Designing a nanobody against a ricin B lectin domain protein

The target was a ricin B lectin domain-containing protein from Flavobacteriaceae, possibly one domain of it: MKTTNLIIKAFNDTNYCWEAFPSTKNEEIAMNTYDPENQDQKWTIIDSKITINTKNQGAKVAESYPNNNRLETSNNHPNDVDQVFNFQHVKGQDSNVYFISCNTKNQGLLYVYGNSKNHQGIGLREYNHSDTELYWVIE

The starting nanobody, numbered sequentially along its chain, was: QVQLAESGGGLVQPGGSLRLSCSASGGTFLPNYMGWYRQAPGKQRELVASILVTERIITNYADSVKGRFTISRDNVEKRVYLEMNNLKPEDTAVYYCNAIDEFGSYWGQGTQVTVSS

Modelled complex:
């Protein structure tokens, strides 16, 4: 898998991808329309952390907030299990299609989904192999 | 399809120990994710301990059980264990095994653990 300058696109509509919103109160990670010039859409995987050099807030990592059903950008904390993500190829799909999961501290193994109805929300839910909202195209 | 069965629950005095076992059948391999959860009457189910095997092993424990409980897995026997030491009355609950593989998420029927004088 490519590990630098990654665009994490929704399988259900590849016009939308992960974007960091580090200037917001919660620093939510959400989906937005793909823009190849947008630095806040370019991620790097280092040591199982999904890292980003944000435009206005510098270096951050993705963190799971299962109680709030969202991902946020946060400062890196080496021992924080909620910042460690796993990438599994989706069987039967192209080689760049993955599940993204986190073995969360308080809620166990959860999978990142993208809300295909509003094209914005990113959250966490239990595994379902047929749920295409769990599928991510990583380029 | 994976089917899970818990065993090893029972009645124990405070300070005692129990070892829970969860057997996984119906699949060729033990699922990569195995977790222990518990639910006391009138409370929400909570994660106790989990183990995820990827290119490495990632374990996690609830703060309330760290240092007292240990999760482990046996790939040959297709079992996951929860070793519970220094048990307290607040550990009283039904304990459930959870597994996740590429095909689904599976739950056992639960085993009762009661910690009482």
């Amino acid at each position: 898998m490519k590990t630098t300058n990654l665009i994490i696109k929704a399988f259900n509509d590849t016009n939308y991808c992960w974007e960091a919103f580090p200037s917001t109160k919660n620093e939510e990670i959400a989906m937005n329309t793909y823009d190849p010039e947008n630095q806040d859409q370019k991620w790097t995987i280092i040591d199982s952390k999904i890292t980003i050099n944000t435009k206005n807030q510098g270096a951050k990592v993705a963190e799971s907030y299962p109680n709030n059903n969202r991902l946020e950008t946060s400062n890196n904390h080496p021992n924080d299990v909620d910042q460690v993500f796993n990438f599994q190829h989706v069987k039967g799909q192209d080689s760049n299609v993955y599940f993204i999961s986190c073995n969360t501290k308080n809620q166990g193994l959860l999978y990142v989904y993208g809300n295909s109805k509003n094209h914005q929300g990113i959250g966490l839910r239990e595994y379902n192999h047929s749920d295409t909202e769990l599928y991510w195209v990583i380029e | 399809q994976v089917q899970l069965a818990e065993s090893g629950g029972g009645l124990v005095q405070p300070g005692g120990s129990l070892r829970l076992s969860c057997s996984a059948s119906g699949g060729t391999f033990l699922p990569n994710y195995m977790g222990w959860y518990r639910q006391a009457p009138g409370k929400q189910r909570e994660l106790v301990a989990s183990i995820l095997v990827t290119e490495r092993i990632i374990t996690n424990y609830a703060d309330s059980v760290k240092g007292r409980f240990t999760i482990s897995r046996d790939n040959v026997e297709k079992r996951v264990y929860l070793e519970m030491n220094n048990l307290k009355p607040e550990d009283t609950a039904v304990y459930y095994c959870n597994a996740i593989d590429e095909f689904g998420s599976y739950w056992g029927q639960g085993t009762q653990v009661t910690v009482s004088s």

All structures and binding changes here were computed, not measured, and reflect how a predictive model rated each variant's interface.

The first mutant combined Phe29→Ser in the nanobody's CDR1 with Ile57→Val in CDR2, and it scored level with the starting design. Neither sequence could be placed reliably on the target, so there were no contacts to compare. The starting design was kept.

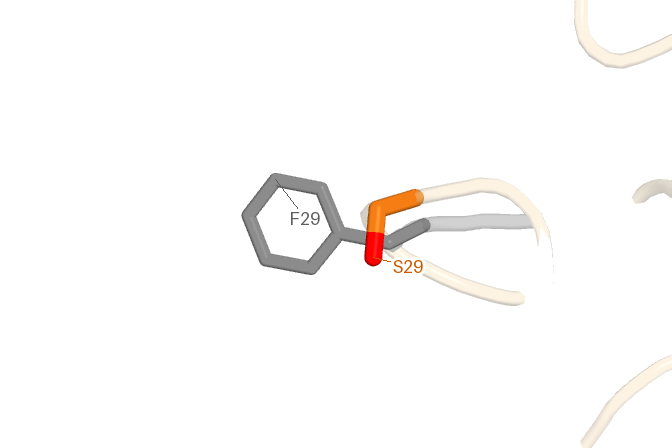
Phe29→Ser, with no target residue near enough to draw; close-ups show old side chains in gray, new ones in orange and target residues in blue. Throughout, dashed lines are the polar contacts of just the one model drawn; the description keeps to bonds found in a majority of the models.

The second mutant paired Phe29→Ser with Ser50→Thr and Thr59→Val in CDR2. The predicted effect was positive, and a defined binding pose emerged. Thr50 hydrogen-bonded to the target's Asn103, Val59 grazed the target's Val81, and Ser29 made no consistent contact. Threonine keeps serine's hydroxyl but is more restricted in shape, which may have helped, although no swap could be credited alone. This became the best design so far.

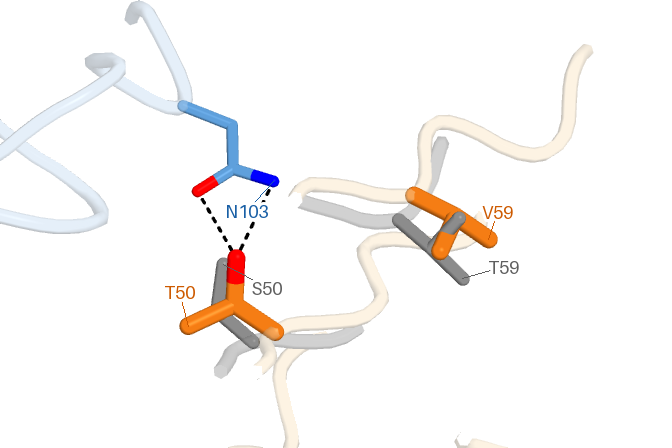
Ser50→Thr and Thr59→Val, with the target's Asn103.

Next came Leu52→Phe and Glu55→Asn in CDR2, with Ser105→Arg in CDR3. This mutant scored below the best design so far and had no dependable pose. Leu52 had rested against the target's Asn103 and Leu109, whereas Glu55 and Ser105 had lacked regular partners. Only the first swap altered an established contact, but that did not prove it responsible. The mutant was dropped.

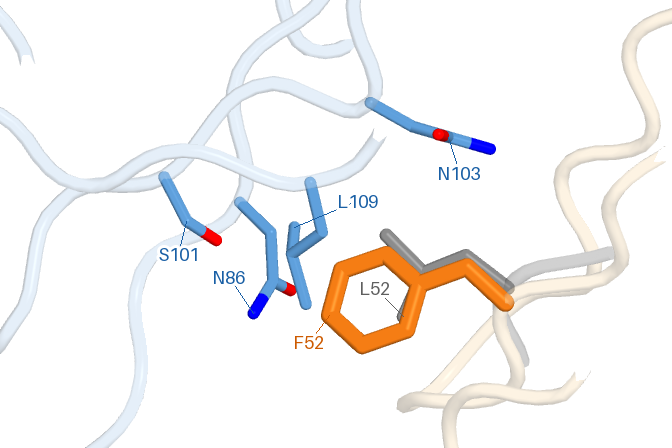
Leu52→Phe, with the target's Asn86, Ser101, Asn103 and Leu109.

Three CDR2 swaps, Leu52→Tyr, Thr54→Val and Ile58→Ser, were together predicted to destabilize the complex severely. Besides Leu52's packing, they disturbed Thr54, which had lain against the target's Asn86, and Ile58, which had brushed the target's Val84, Asn86 and Asn103. Adding hydroxyls at 52 and 58 may have spoiled a patch suited to nonpolar side chains, but no trustworthy pose remained to check this. None was kept.

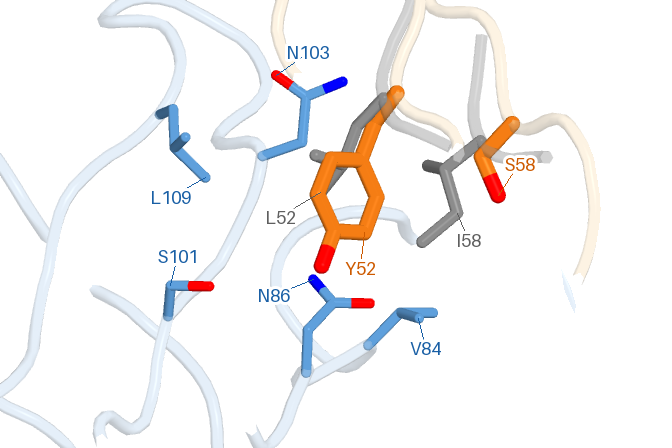
Leu52→Tyr and Ile58→Ser overlaid on the earlier pose, with the target's Val84, Asn86, Ser101, Asn103 and Leu109.

Another CDR2 mutant carried Glu55→Asn, Arg56→Ile and Ile58→Val, and it was predicted to stabilize the complex. Arg56 had hydrogen-bonded to the target's Ser48; Ile56 packed against the target's Asn86 instead. Where Ile58 had made only glancing contacts, Val58 nestled against the target's Val81 and Asn103 and used its backbone to hydrogen-bond to Asn103. The nanobody's framework residue Asn60 also settled onto Val81, while position 55 still had no regular partner. A shorter side chain at 58 plausibly let this stretch approach more closely. All three swaps were carried forward.

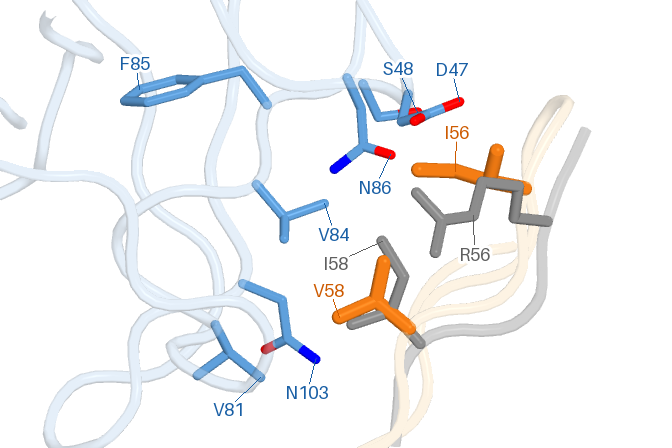
Ile58→Val and Arg56→Ile, with the target's Asp47, Ser48, Val81, Val84, Phe85, Asn86 and Asn103.

The following mutant combined Thr50→Ser in CDR2 with Ile100→Val and Phe103→Gly in CDR3, and its predicted effect was negative. Ser50 kept the hydrogen bond to the target's Asn103, and Val100, like isoleucine, packed on the target's Leu109 and Tyr127. Gly103 gave up phenylalanine's light touch on the target's Tyr127 and His129. The nanobody's Asn60 moved a hydrogen bond from the backbone of the target's Lys105 to that of Asn103. These small differences did not clearly explain the decline, though every swap removed some bulk. The best design so far stood.

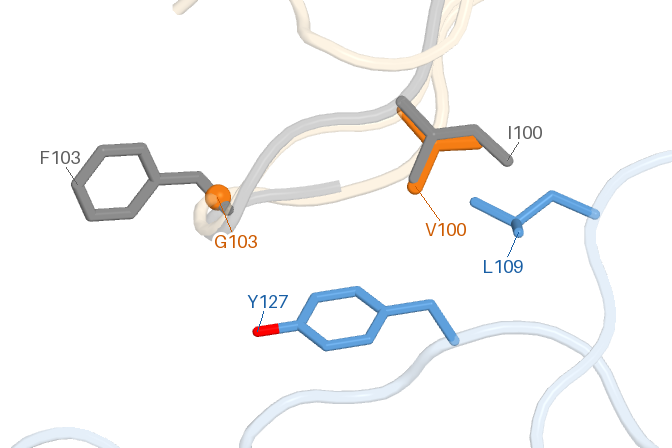
Ile100→Val and Phe103→Gly, with the target's Leu109 and Tyr127.

With Leu52→His in CDR2 and Ile100→Tyr and Gly104→Met in CDR3, the next mutant scored far below the best design so far. Leu52 had been packed against the target's Asn86, Asn103 and Leu109, Ile100 against Leu109 and Tyr127, and Gly104 had just reached Tyr127. Polar rings now replaced both nonpolar side chains around Leu109, and methionine added bulk where there had been none. Any of these could have cost the design its pose, and all were discarded.

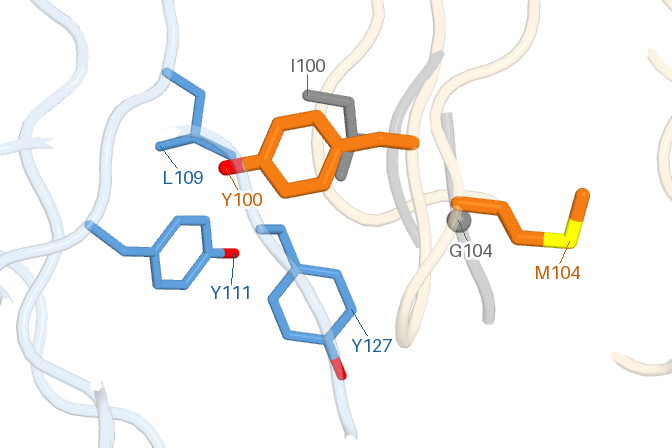
Ile100→Tyr and Gly104→Met overlaid on the earlier pose, with the target's Leu109, Tyr111 and Tyr127.

Two CDR3 swaps, Ile100→Glu and Ser105→Arg, came next, and the predicted effect was positive. Glu100 gave up isoleucine's packing on the target's Leu109, stayed against Tyr127 and gained a hydrogen bond to Tyr111. Ser105 had been idle, but Arg105 formed a salt bridge with the target's Glu126 and a hydrogen bond to the backbone of Leu109. Both long, charged side chains thus found polar partners, the likely source of the gain. Ser105→Arg had also appeared in a mutant that scored lower, so a swap could not be judged apart from its companions. The pair was adopted.

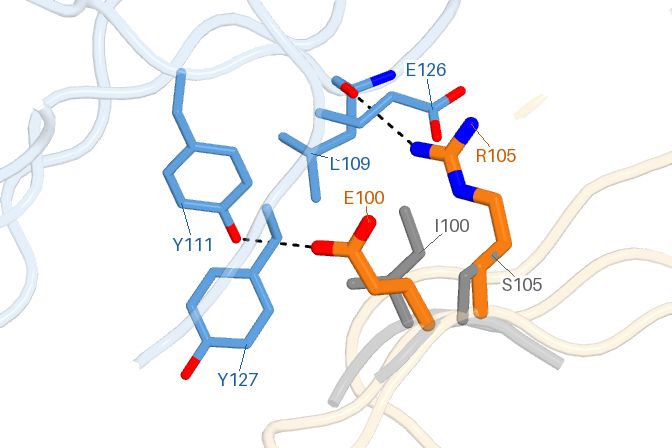
Ile100→Glu and Ser105→Arg, with the target's Leu109, Tyr111, Glu126 and Tyr127.

Tyr33→Val in CDR1 and Thr54→Leu in CDR2 were predicted to destabilize the complex greatly, and no reliable pose was found. Tyr33 had covered the target's Gly108 and Leu109 and hydrogen-bonded to the Leu109 backbone; valine has neither the reach nor the hydroxyl for this. Thr54 had packed on and hydrogen-bonded to the target's Asn86, and the larger leucine may have crowded that spot. Both swaps were rejected.

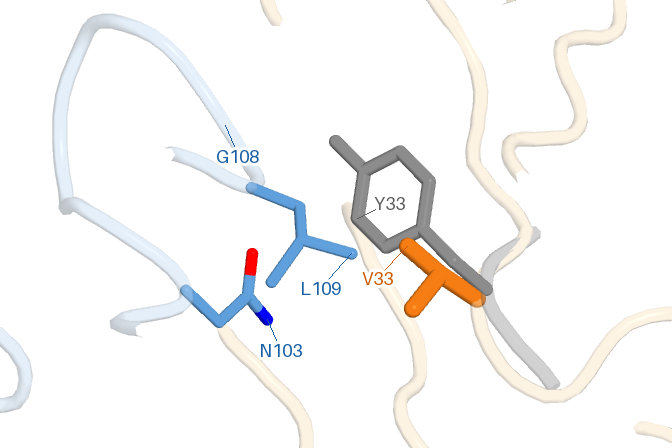
Tyr33→Val overlaid on the earlier pose, with the target's Asn103, Gly108 and Leu109.

The next mutant joined Tyr33→His in CDR1 to Glu100→Val in CDR3. Its predicted effect was strongly negative, again leaving the pose uncertain. Histidine is aromatic but shorter than tyrosine, so it probably could not reproduce the bond to the backbone of the target's Leu109. Valine could not supply Glu100's hydrogen bond to the target's Tyr111, though the two effects were not separable. The best design so far was unchanged.

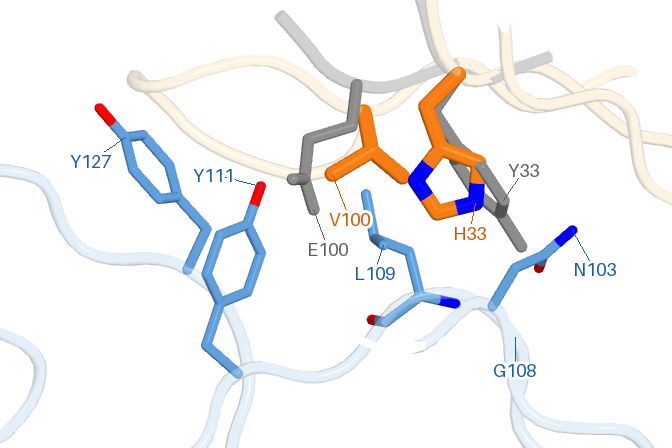
Tyr33→His and Glu100→Val overlaid on the earlier pose, with the target's Asn103, Gly108, Leu109, Tyr111 and Tyr127.

A mutant with Thr50→Ser in CDR2 and Phe103→Asp and Arg105→Asn in CDR3 scored far lower than the best design so far, with no credible pose. Serine at 50 had earlier preserved the bond to the target's Asn103, and Phe103 by now had no consistent contact. Suspicion therefore fell on charge: losing Arg105 removed the partner of the target's Glu126 and the bond to its Leu109 backbone, while Asp103 added another acid to the loop. These swaps were set aside.

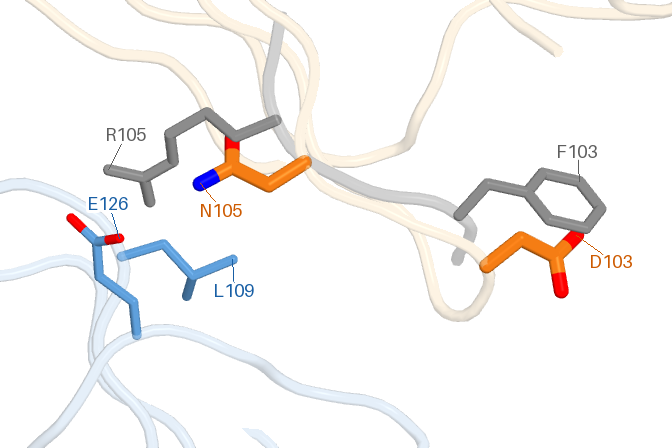
Arg105→Asn and Phe103→Asp, with the target's Leu109 and Glu126.

Leu52→Trp in CDR2, with Glu100→Met and Glu102→Gln in CDR3, had a large negative predicted effect. Trp52 touched more of the target than leucine had, adding Asn86, Ser101 and Cys102 to Asn103 and Leu109. However, the nanobody's Val58 lost its packing and backbone bond to Asn103, and its Tyr33 came off the target's Gly108, as though the big ring had propped the surfaces apart. Met100 packed on the target's Leu109 and Tyr127 without bonding to Tyr111. Gln102 kept a backbone bond to Tyr127 but lost glutamate's salt bridge with the target's Lys91. Extra contact at one position did not offset losses elsewhere, and the mutant was dropped.

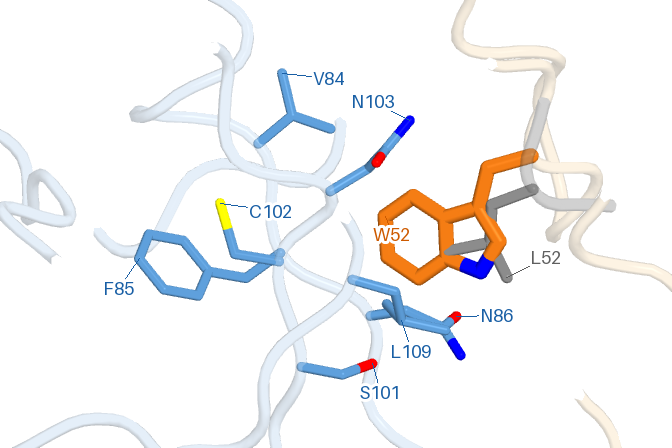
Leu52→Trp, with the target's Val84, Phe85, Asn86, Ser101, Cys102, Asn103 and Leu109.

The next combination, Tyr33→Val in CDR1 with Glu100→Ile and Glu102→Tyr in CDR3, was predicted to destabilize the complex sharply. It removed the side chains that had bonded to the target's Leu109 backbone, Tyr111 and Lys91, and no convincing pose survived. Isoleucine had served at 100 before, so the swaps at 33 and 102 seemed the likelier causes. Nothing was carried forward.

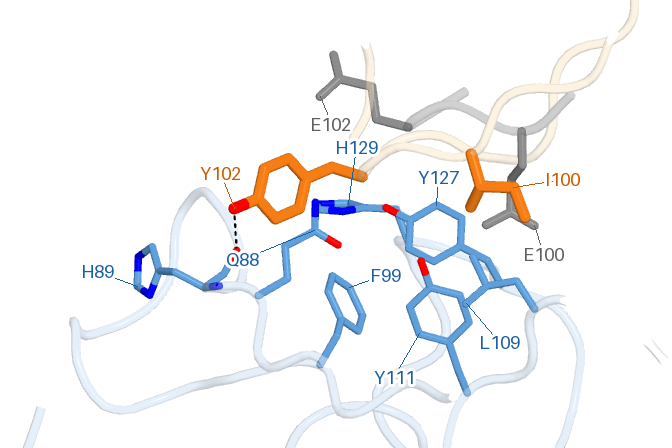
Glu102→Tyr and Glu100→Ile, with the target's Gln88, His89, Phe99, Leu109, Tyr111, Tyr127 and His129.

With Thr54→Gly and Ile57→Val, both in CDR2, the design scored above the best so far. Gly54 lost threonine's hydrogen bond and packing with the target's Asn86 and only skimmed it. In exchange, the nanobody's Asn55 bonded to Asn86 through its own backbone and also bonded to the backbone of the target's Phe87, while its Ile56 packed on the target's Ser48. Position 57 had no steady partner before or after. Glycine's flexibility probably let the loop reseat itself, although it was not tested alone. Both swaps were kept.

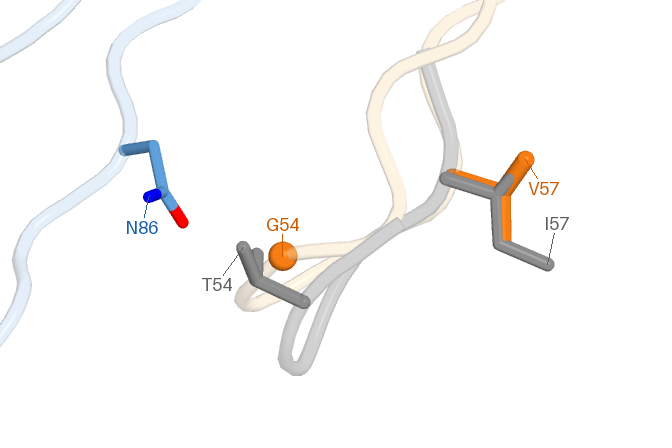
Thr54→Gly and Ile57→Val, with the target's Asn86.

Leu52→Phe and Val59→Trp in CDR2, with Glu100→Val in CDR3, left the predicted binding essentially unchanged. Phe52 packed on the same target residues as leucine, Asn86, Asn103 and Leu109, and Trp59 grazed the target's Val81 just as valine had. Val100 traded glutamate's contacts with the target's Tyr111 and Tyr127 for packing on Leu109. The nanobody's Glu102 lost its backbone bond to Tyr127, while its Asn55 gained packing on Asn86. Phe52 and Val100 were therefore tolerable in this setting, despite their presence in earlier low-scoring mutants. With no net gain, the mutant was not adopted.

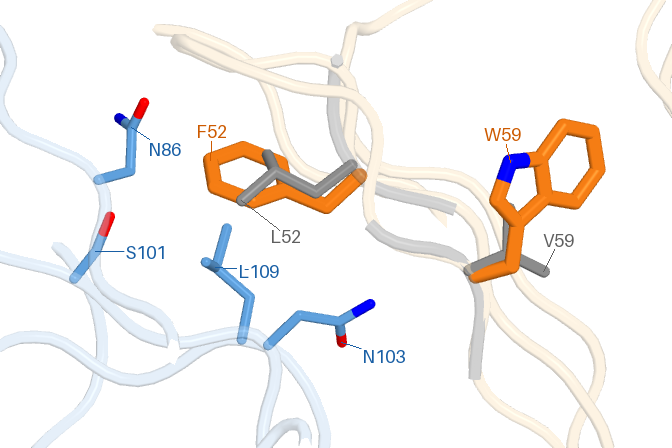
Leu52→Phe and Val59→Trp, with the target's Asn86, Ser101, Asn103 and Leu109.

The best design overall carried Phe29→Ser, Ser50→Thr, Thr54→Gly, Glu55→Asn, Arg56→Ile, Ile57→Val, Ile58→Val, Thr59→Val, Ile100→Glu and Ser105→Arg. It scored far above the start and had a confidently predicted interface. Its sequence was: QVQLAESGGGLVQPGGSLRLSCSASGGTSLPNYMGWYRQAPGKQRELVATILVGNIVVVNYADSVKGRFTISRDNVEKRVYLEMNNLKPEDTAVYYCNAEDEFGRYWGQGTQVTVSS

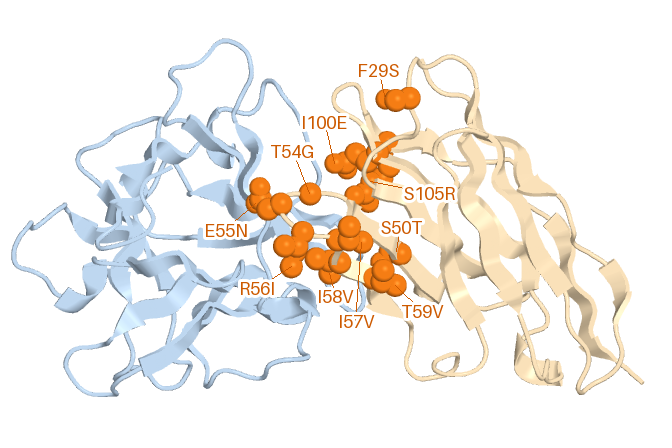
The final complex, with the target in pale blue, the nanobody in pale orange and the side chains that differ from the start as orange spheres.

The predictions favored a binder that gripped the target around Asn103 and Leu109. On the nanobody, this meant tyrosine at 33 to cover Gly108 and Leu109 and bond to the backbone, a small hydroxyl side chain at 50 for Asn103, leucine or perhaps phenylalanine at 52, and compact valine at 58 against Val81 and Asn103. Glycine at 54, asparagine at 55 and isoleucine at 56 suited the target's Asn86, Phe87 and Ser48. In CDR3, the favored charges complemented the target's: Glu102 for Lys91 and Arg105 for Glu126. Glu100 bonded to the target's Tyr111 but appeared more replaceable.

The framework also contributed, though it was never varied. Its Leu47 packed on the target's Asn106, its Asn60 engaged Val81, Thr104 and Lys105, and its Asp63 paired with Lys105, while its Lys66 sat close to that same positive charge. Because swaps always came in groups, the warnings remained inferences, but the predictions argued against replacing the nanobody's Tyr33, putting tryptophan or a polar ring at 52, enlarging position 54, or removing the charges at 102 and 105.